The target was a transcriptional regulator from Corynebacterium, or possibly one domain of it.

Target sequence: MPFGLRKCYAIPGSLDELRGPFDGMILLPQSIHWAKKGGSTVDLSTPGGRSIAYGAALGEGTLEQVCAIVNRDHLLGDWVAIPKSIRMTALWESRFDELERTLTDQQCAYYASFPNEF

Starting minibinder sequence: SIREIKKRAKELLDKINDPKYKDYKQYLLEGLENEDADDKIVLRRVKYFLESQGILDEEFMKEVYKVLQ

Predicted complex (target, then binder):
């Protein structure tokens, strides 16, 4: 069995906790973004901006950051397009029936247990 | 080496030309060039993106895996 630090994704108890802005400019803090010193400003009105913001928040964010950045309705619409790991996909899809399913139940169980997902 | 892995990352990203991902691709390219960036975070995000786009270069994924351990 592989061993080492496993990436711990913050996942809310309910999609209703996702209360990020529907549109507008936001500043991604340095802790979840890497591309620019002091953070990066993204436009949530565009699919490109949302992919950057949601990819960063889902992949690196605390629960507070995820819930403050990600908008519920946009997550549902953008789900398939957001760049994300297979393990992250498995964890979210297994928990939330509202999300468009891209993995089977067997894949969800397998990838959610996979310890080498970084 | 990290420099060689980053060079390969850029080559693989260059295969993705879907206009839908133009901004995301540029975002990752900027991260690969940023000396103040956390290289593990950058490479993890590149790995996720390449996987999501079906680009499964075994050598690259193996080298990134070593870095991320």
């Amino acid at each position: 069995m592989p061993f080492g630090l496993r990436k711990c994704y913050a996942i809310p108890g309910s999609l209703d906790e996702l209360r990020g802005p529907f549109d507008g400019m936001i500043l991604l803090p340095q802790s979840i973004h890497w591309a620019k010193k002091g953070g990066s400003t993204v436009d949530l009105s565009t699919p490109g901006g949302r992919s950057i913001a949601y990819g960063a928040a889902l992949g690196e964010g605390t629960l507070e950051q995820v819930c403050a950045i990600v908008n519920r309705d946009h997550l549902l619409g953008d789900w398939v397009a957001i760049p994300k790991s297979i393990r992250m996909t498995a964890l979210w899809e297994s928990r939330f029936d509202e999300l468009e399913r891209t993995l089977t139940d067997q894949q969800c169980a397998y990838y959610a247990s996979f310890p080498n997902e970084f | 080496s990290i420099r060689e892995i980053k060079k390969r990352a850029k080559e693989l990203l260059d295969k993705i030309n879907d206009p839908k991902y133009k901004d995301y691709k540029q975002y990752l390219l900027e991260g690969l060039e940023n000396e103040d960036a956390d290289d593990k975070i950058v490479l993890r995000r590149v790995k996720y993106f390449l996987e999501s786009q079906g680009i499964l270069d075994e050598e690259f994924m193996k080298e990134v895996y070593k870095v991320l351990q």

All structures and binding outcomes described here were computed, and no affinity was measured experimentally.

## Candidate 1: Y24E and R44H

In silico, the affinity of the binder carrying Y24E and R44H declined sharply relative to the starting design, which remained the current lead. In helix 2, Y24 had rested against the target's S51, I52 and P83, while R44 in helix 3 had formed a salt bridge with the target's E60. The variant could not be placed reliably. Glutamate suits a largely nonpolar patch poorly, and histidine is shorter than arginine and mostly uncharged, so either may have contributed.

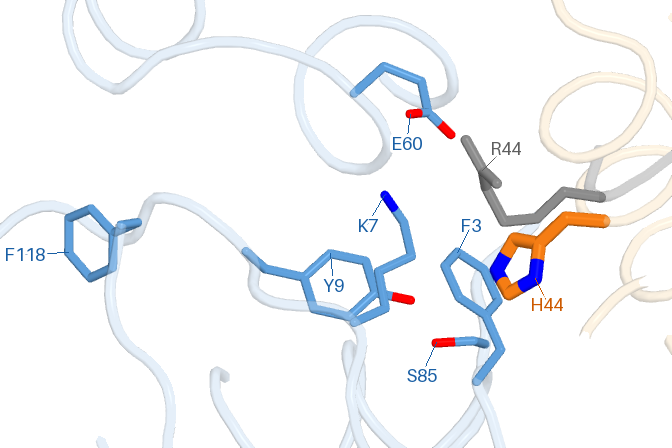
R44H is shown near target residues K7, Y9 and E60, with the old side chain gray, the new one orange and the target's residues blue. These views use one predicted model apiece and draw its polar contacts as dashes; the text counts only contacts that most of the models share.

## Candidate 2: Y21L and Y24W

As a result of Y21L and Y24W, predicted affinity was lost, and the binding geometry became uncertain. Leucine lacked the hydroxyl with which the loop residue Y21 could hydrogen-bond to the backbone of target A81. Tryptophan kept position 24 aromatic but may have been too bulky.

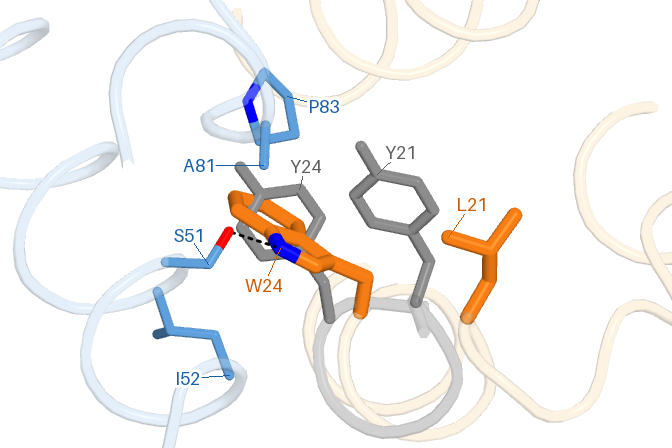
Y21L and Y24W are shown with target residues S51, I52, A81 and P83.

## Candidate 3: K20D

With K20D in place, modelled binding was about the same as for the current lead, and the mutation was not retained. Neither side chain at this loop position touched the target consistently, which probably explained why reversing the charge mattered so little.

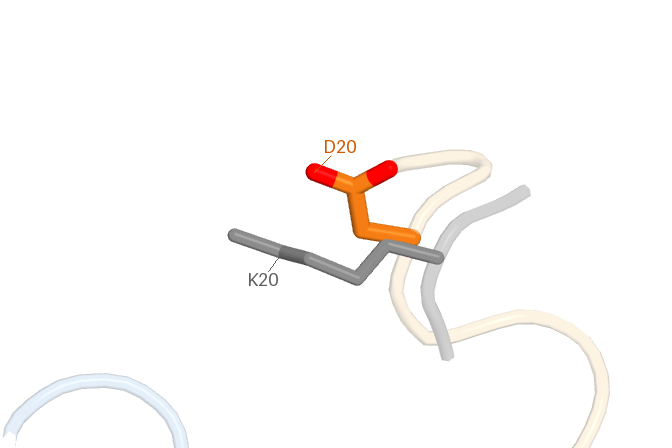
K20D is shown with no target residue close enough to be drawn.

## Candidate 4: R44M and L68F

The R44M/L68F variant was predicted to bind less tightly than the current lead. Methionine could not reproduce the salt bridge to target E60, and phenylalanine enlarged a helix 4 residue that had lain against target F118. No dependable pose emerged, and the two effects could not be separated.

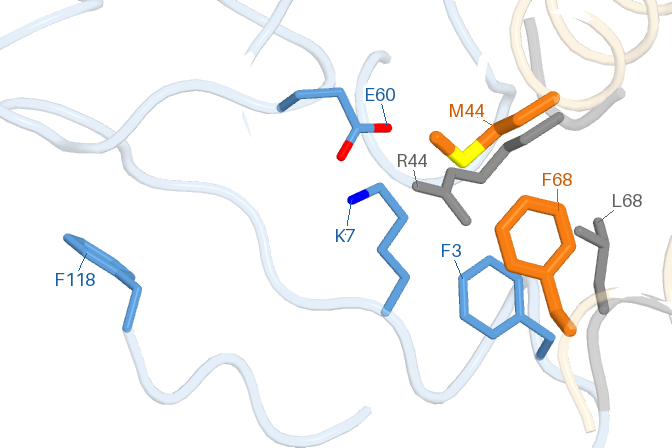
R44M and L68F are shown with target residues F3, K7, E60 and F118.

## Candidate 5: E30A and I41L

Incorporating E30A and I41L left predicted affinity essentially unaltered, and neither was kept. Position 30, in helix 2, only grazed target W34 before and after. In helix 3, L41 preserved the contact of I41 with W34 but not with target E60. The binder shifted, giving up hydrogen bonds to the target's A81 and Y9 and gaining contacts elsewhere, apparently an even exchange.

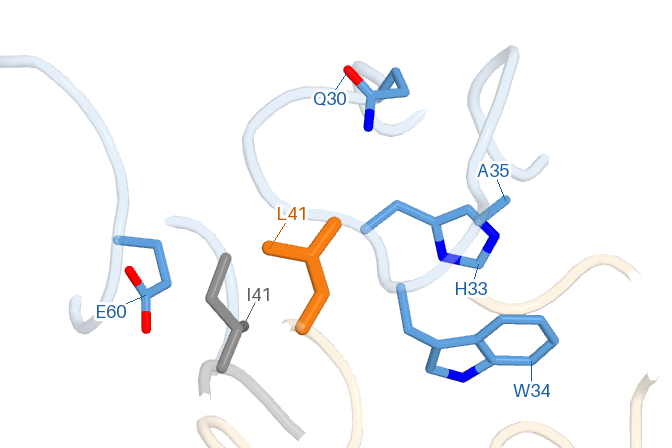
I41L is shown with target residues H33, W34 and E60.

## Candidate 6: E30I

In silico, the E30I variant's affinity was on par with the current lead, which was kept. Isoleucine settled against target W34, binder D23 reached target G48, and a backbone hydrogen bond joined binder D36 to target K36. These additions brought no evident benefit.

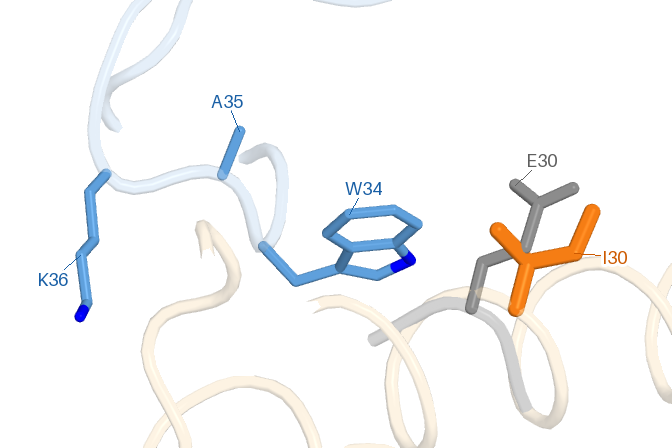
E30I is shown with target residues W34, A35 and K36.

## Candidate 7: E30K

As a result of E30K, predicted affinity was gained, and this candidate became the current lead. Lysine lay against target W34, which glutamate had only brushed, and the backbone bond between binder D36 and target K36 appeared again. Isoleucine had achieved both, so these contacts alone did not explain the gain. A flexible, positively charged side chain may have suited the electron-rich indole ring better.

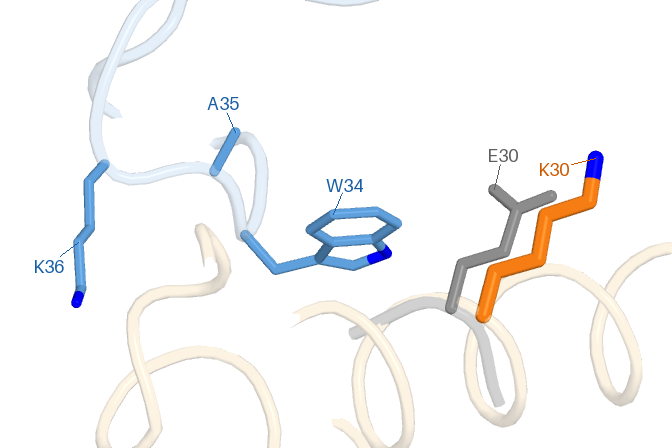
E30K is shown with target residues W34, A35 and K36.

## Candidate 8: D36W and A37E

With D36W and A37E in place, predicted binding was far weaker than for the current lead, and no convincing complex formed. In this binder loop, D36 had made the backbone bond to target K36, and A37 had sat against target W34. Larger side chains may have crowded the approach or distorted the loop.

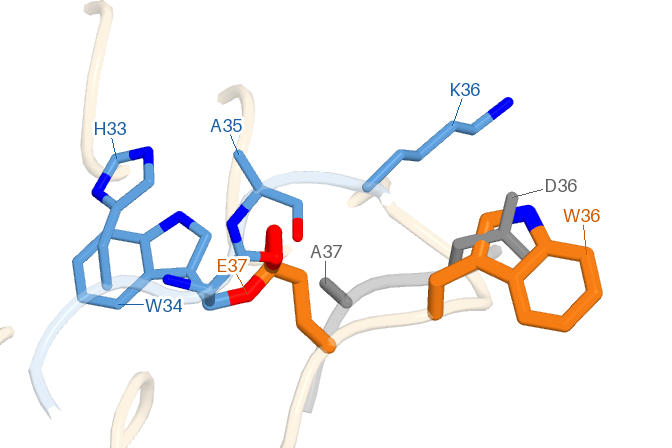
D36W and A37E are shown with target residues H33, W34, A35 and K36.

## Candidate 9: Y24E and K47V

The Y24E/K47V variant was predicted to bind much less tightly than the current lead, and its position on the target was unresolved. The tyrosine facing target I52 and P83 was again removed, along with a helix 3 lysine that had touched target F118 and hydrogen-bonded to its backbone. Both Y24E candidates fared badly, although neither isolated that mutation.

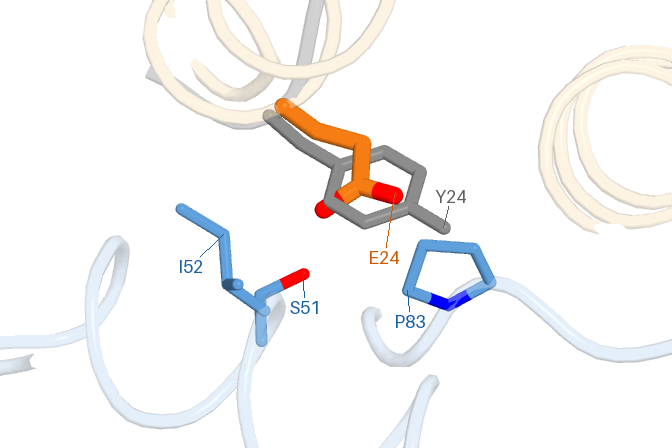
Y24E is shown with target residues S51, I52 and P83.

## Candidate 10: Y48E

Incorporating Y48E reduced predicted affinity, and the current lead stood. From helix 3, Y48 had hydrogen-bonded to target Y9 and contacted Y9, S85 and F118. The smaller glutamate retained only S85, suggesting that the ring's reach was useful in this background.

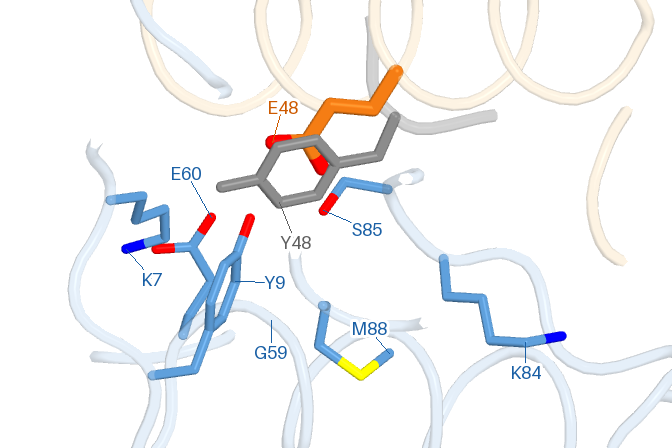
Y48E is shown with target residues including K7, Y9, K84 and S85.

## Candidate 11: G31W

In silico, the G31W variant's affinity fell steeply relative to the current lead. G31, in helix 2, had made only glancing contact with target W34, and its replacement left no reliable pose. The absence of a side chain had probably left room for the target's indole.

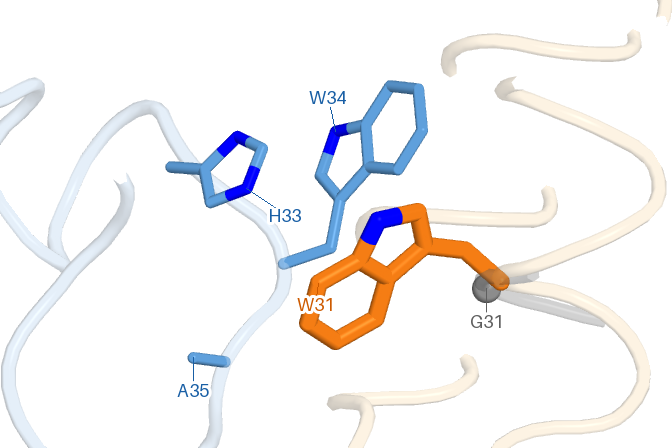
G31W is shown with target residues H33, W34 and A35.

## Candidate 12: Y27Q

As a result of Y27Q, much predicted affinity was lost. In helix 2, Y27 had contacted the target's H33, W34 and I52 and formed hydrogen bonds with H33 and W34. Glutamine kept only the I52 contact. Binder L28 and R45 now met W34, but K30 and N34 left it, suggesting that position 27 helped to seat this target loop.

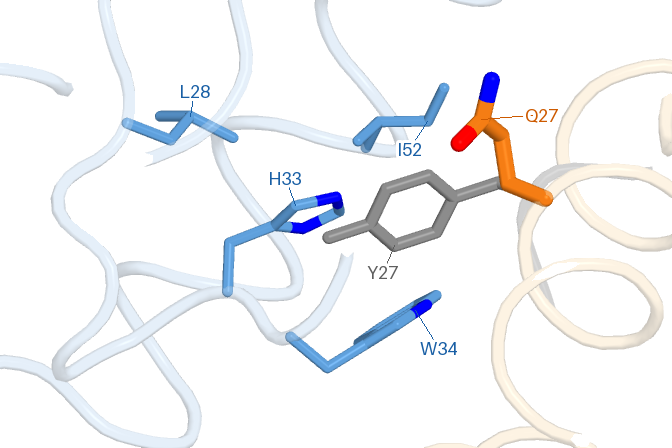
Y27Q is shown with target residues L28, H33, W34 and I52.

## Candidate 13: A37V and K47M

With A37V and K47M in place, modelled binding was much weaker than for the current lead. Valine still touched target W34, but binder K30 lost its contact there and Y27 its backbone hydrogen bond. M47 no longer engaged target F118. Crowding by the branched valine, loss of the lysine's hydrogen bond, or both could have been responsible.

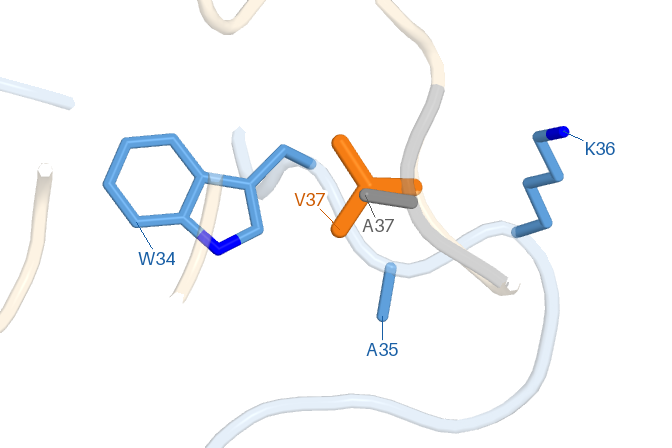
A37V is shown with target residues W34, A35 and K36.

## Candidate 14: K30Y

The K30Y variant was predicted to bind far less tightly than the current lead and could not be positioned with confidence. The space beside target W34 had accommodated glutamate, alanine, isoleucine and lysine, but perhaps could not take a rigid aromatic ring.

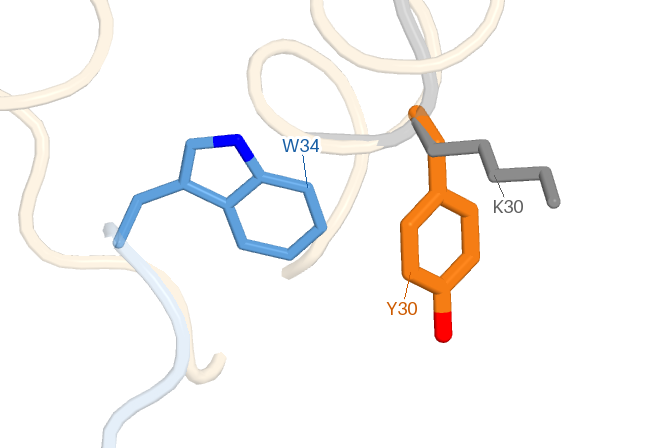
K30Y is shown with target residue W34.

## Candidate 15: K30E and K47D

Incorporating K30E and K47D lowered predicted affinity. Neither acidic residue held a steady contact, whereas the lysines had engaged the target's W34 and F118. New contacts with target F3 and I86 evidently did not compensate. Reversing the favorable E30K mutation plausibly accounted for at least part of the decline.

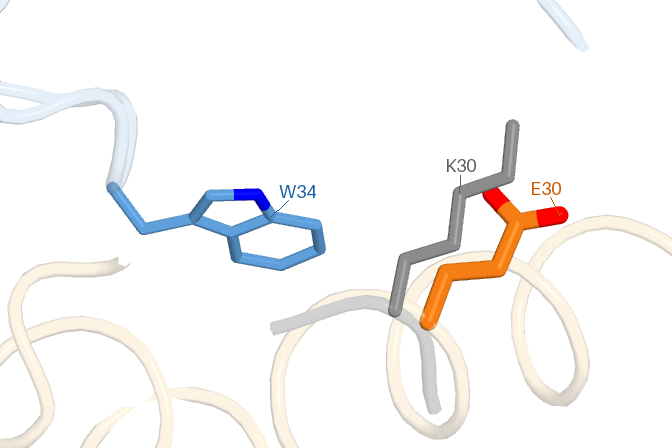
K30E is shown with target residue W34.

## Candidate 16: Y27F and D38N

In silico, the Y27F/D38N variant's affinity declined greatly relative to the current lead, with no trustworthy pose. Phenylalanine kept the ring but lacked a hydroxyl for bonding to target H33. The loop residue D38 had bonded to target W34 through its backbone, which asparagine could in principle also do. This pointed tentatively to a polar requirement at position 27, though D38N might have altered the loop.

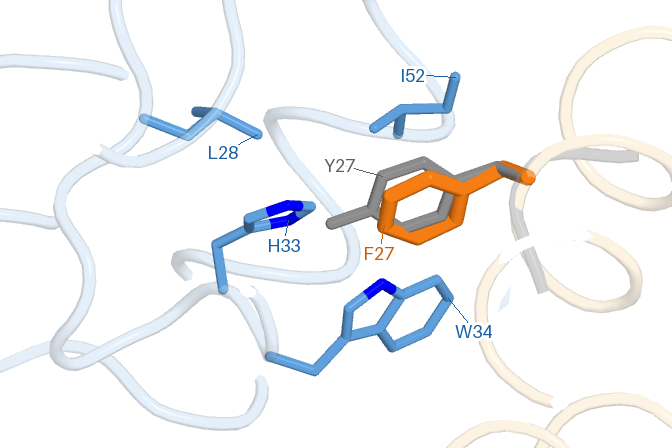
Y27F is shown with target residues L28, H33, W34 and I52.

## Candidate 17: L68Y

As a result of L68Y, some predicted affinity was lost. Tyrosine reached target F118, whereas L68 had no consistent partner in the current lead. However, binder K30 parted from target W34 and binder Y48 no longer rested on target Y9, so the new contact may have come at the expense of the overall fit.

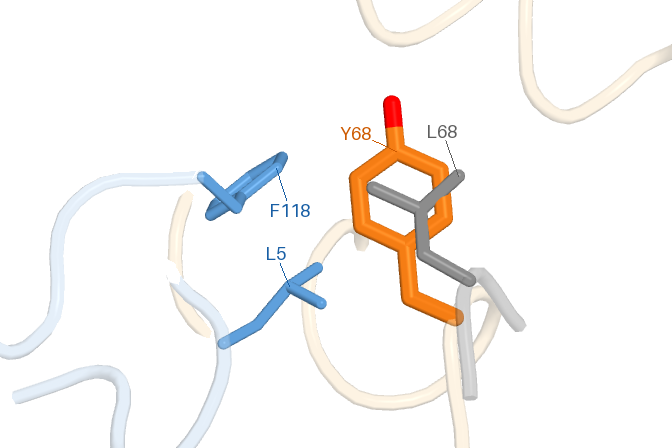
L68Y is shown with target residues L5 and F118.

## Candidate 18: Y27D and Y48E

With Y27D and Y48E in place, predicted binding was far stronger than for the current lead, and both were carried forward. D27 hydrogen-bonded to the target's H33 and W34, kept the backbone bond to W34, and still touched W34 and I52. E48 again contacted only target S85. Binder Y21 gained target P83, and binder D36 exchanged its backbone bond to target K36 for a salt bridge with target K37.

Because Y48E alone had been unfavorable, the gain appeared to depend on Y27D, although that mutation was never tried alone and the pair may have cooperated. A short carboxylate may have accepted hydrogen bonds from the target loop in a geometry that glutamine could not match.

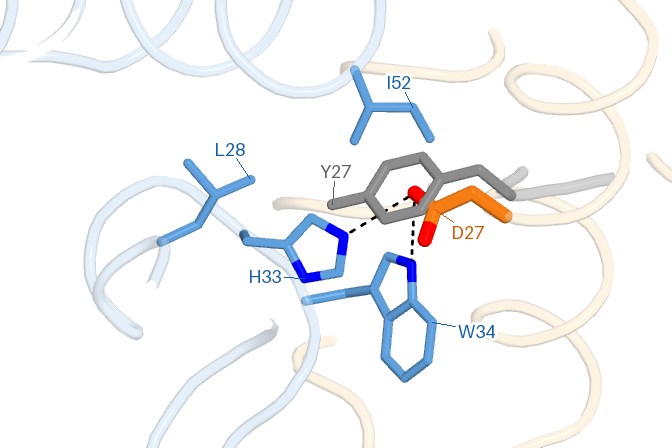
Y27D is shown with target residues L28, H33, W34 and I52.

## Candidate 19: R45E

The R45E variant was predicted to bind much less tightly than the current lead and was set aside. From helix 3, R45 had formed a salt bridge with target E60, hydrogen-bonded to the backbone of G55 and lain against G59. Glutamate lost these interactions and merely skimmed the target's I32, H33 and W34. Repulsion from E60 and the loss of a hydrogen-bond donor were likely causes.

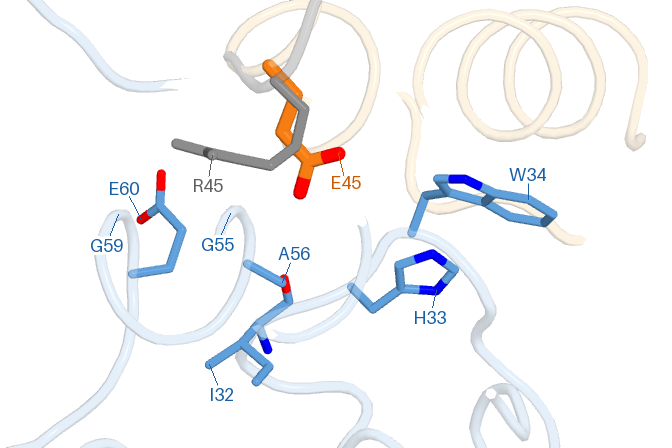
R45E is shown with target residues including W34, G55, G59 and E60.

## The resulting design and the target's preferences

Candidate 18 was the best design overall. It carried Y27D, E30K and Y48E, had a confidently modelled interface, and was predicted to bind far more strongly than the starting design.

Final minibinder sequence: SIREIKKRAKELLDKINDPKYKDYKQDLLKGLENEDADDKIVLRRVKEFLESQGILDEEFMKEVYKVLQ

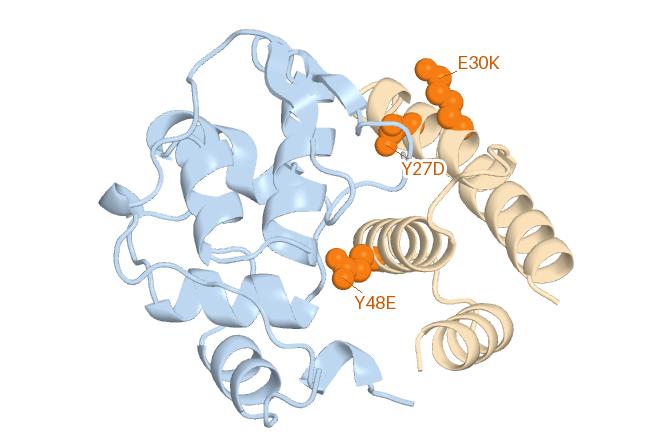
The final complex is shown with the target pale blue, the binder pale orange and the side chains that differ from the start as orange spheres.

The predictions favored a close fit around the target's H33 and W34. On the binder, this meant a hydrogen-bonding residue at 27 (best as aspartate, paired with E48), lysine at 30, glycine at 31 and probably alanine at 37, with I41 and V42 providing nonpolar support. The target's E60 was best met by arginine at binder position 45 and probably at 44. Its S51, I52, A81 and P83 appeared to suit the binder's Y21 and Y24, although these were only changed in combination. Binder position 20 tolerated a charge reversal.

The predictions disfavored bulky rings at binder positions 30, 31 and 68, glutamine at 27, negative charge at 45, and Y48E on its own. Paired mutations also argued, less certainly, against enlarging residues 36 and 37, placing glutamate at 24 or replacing K47.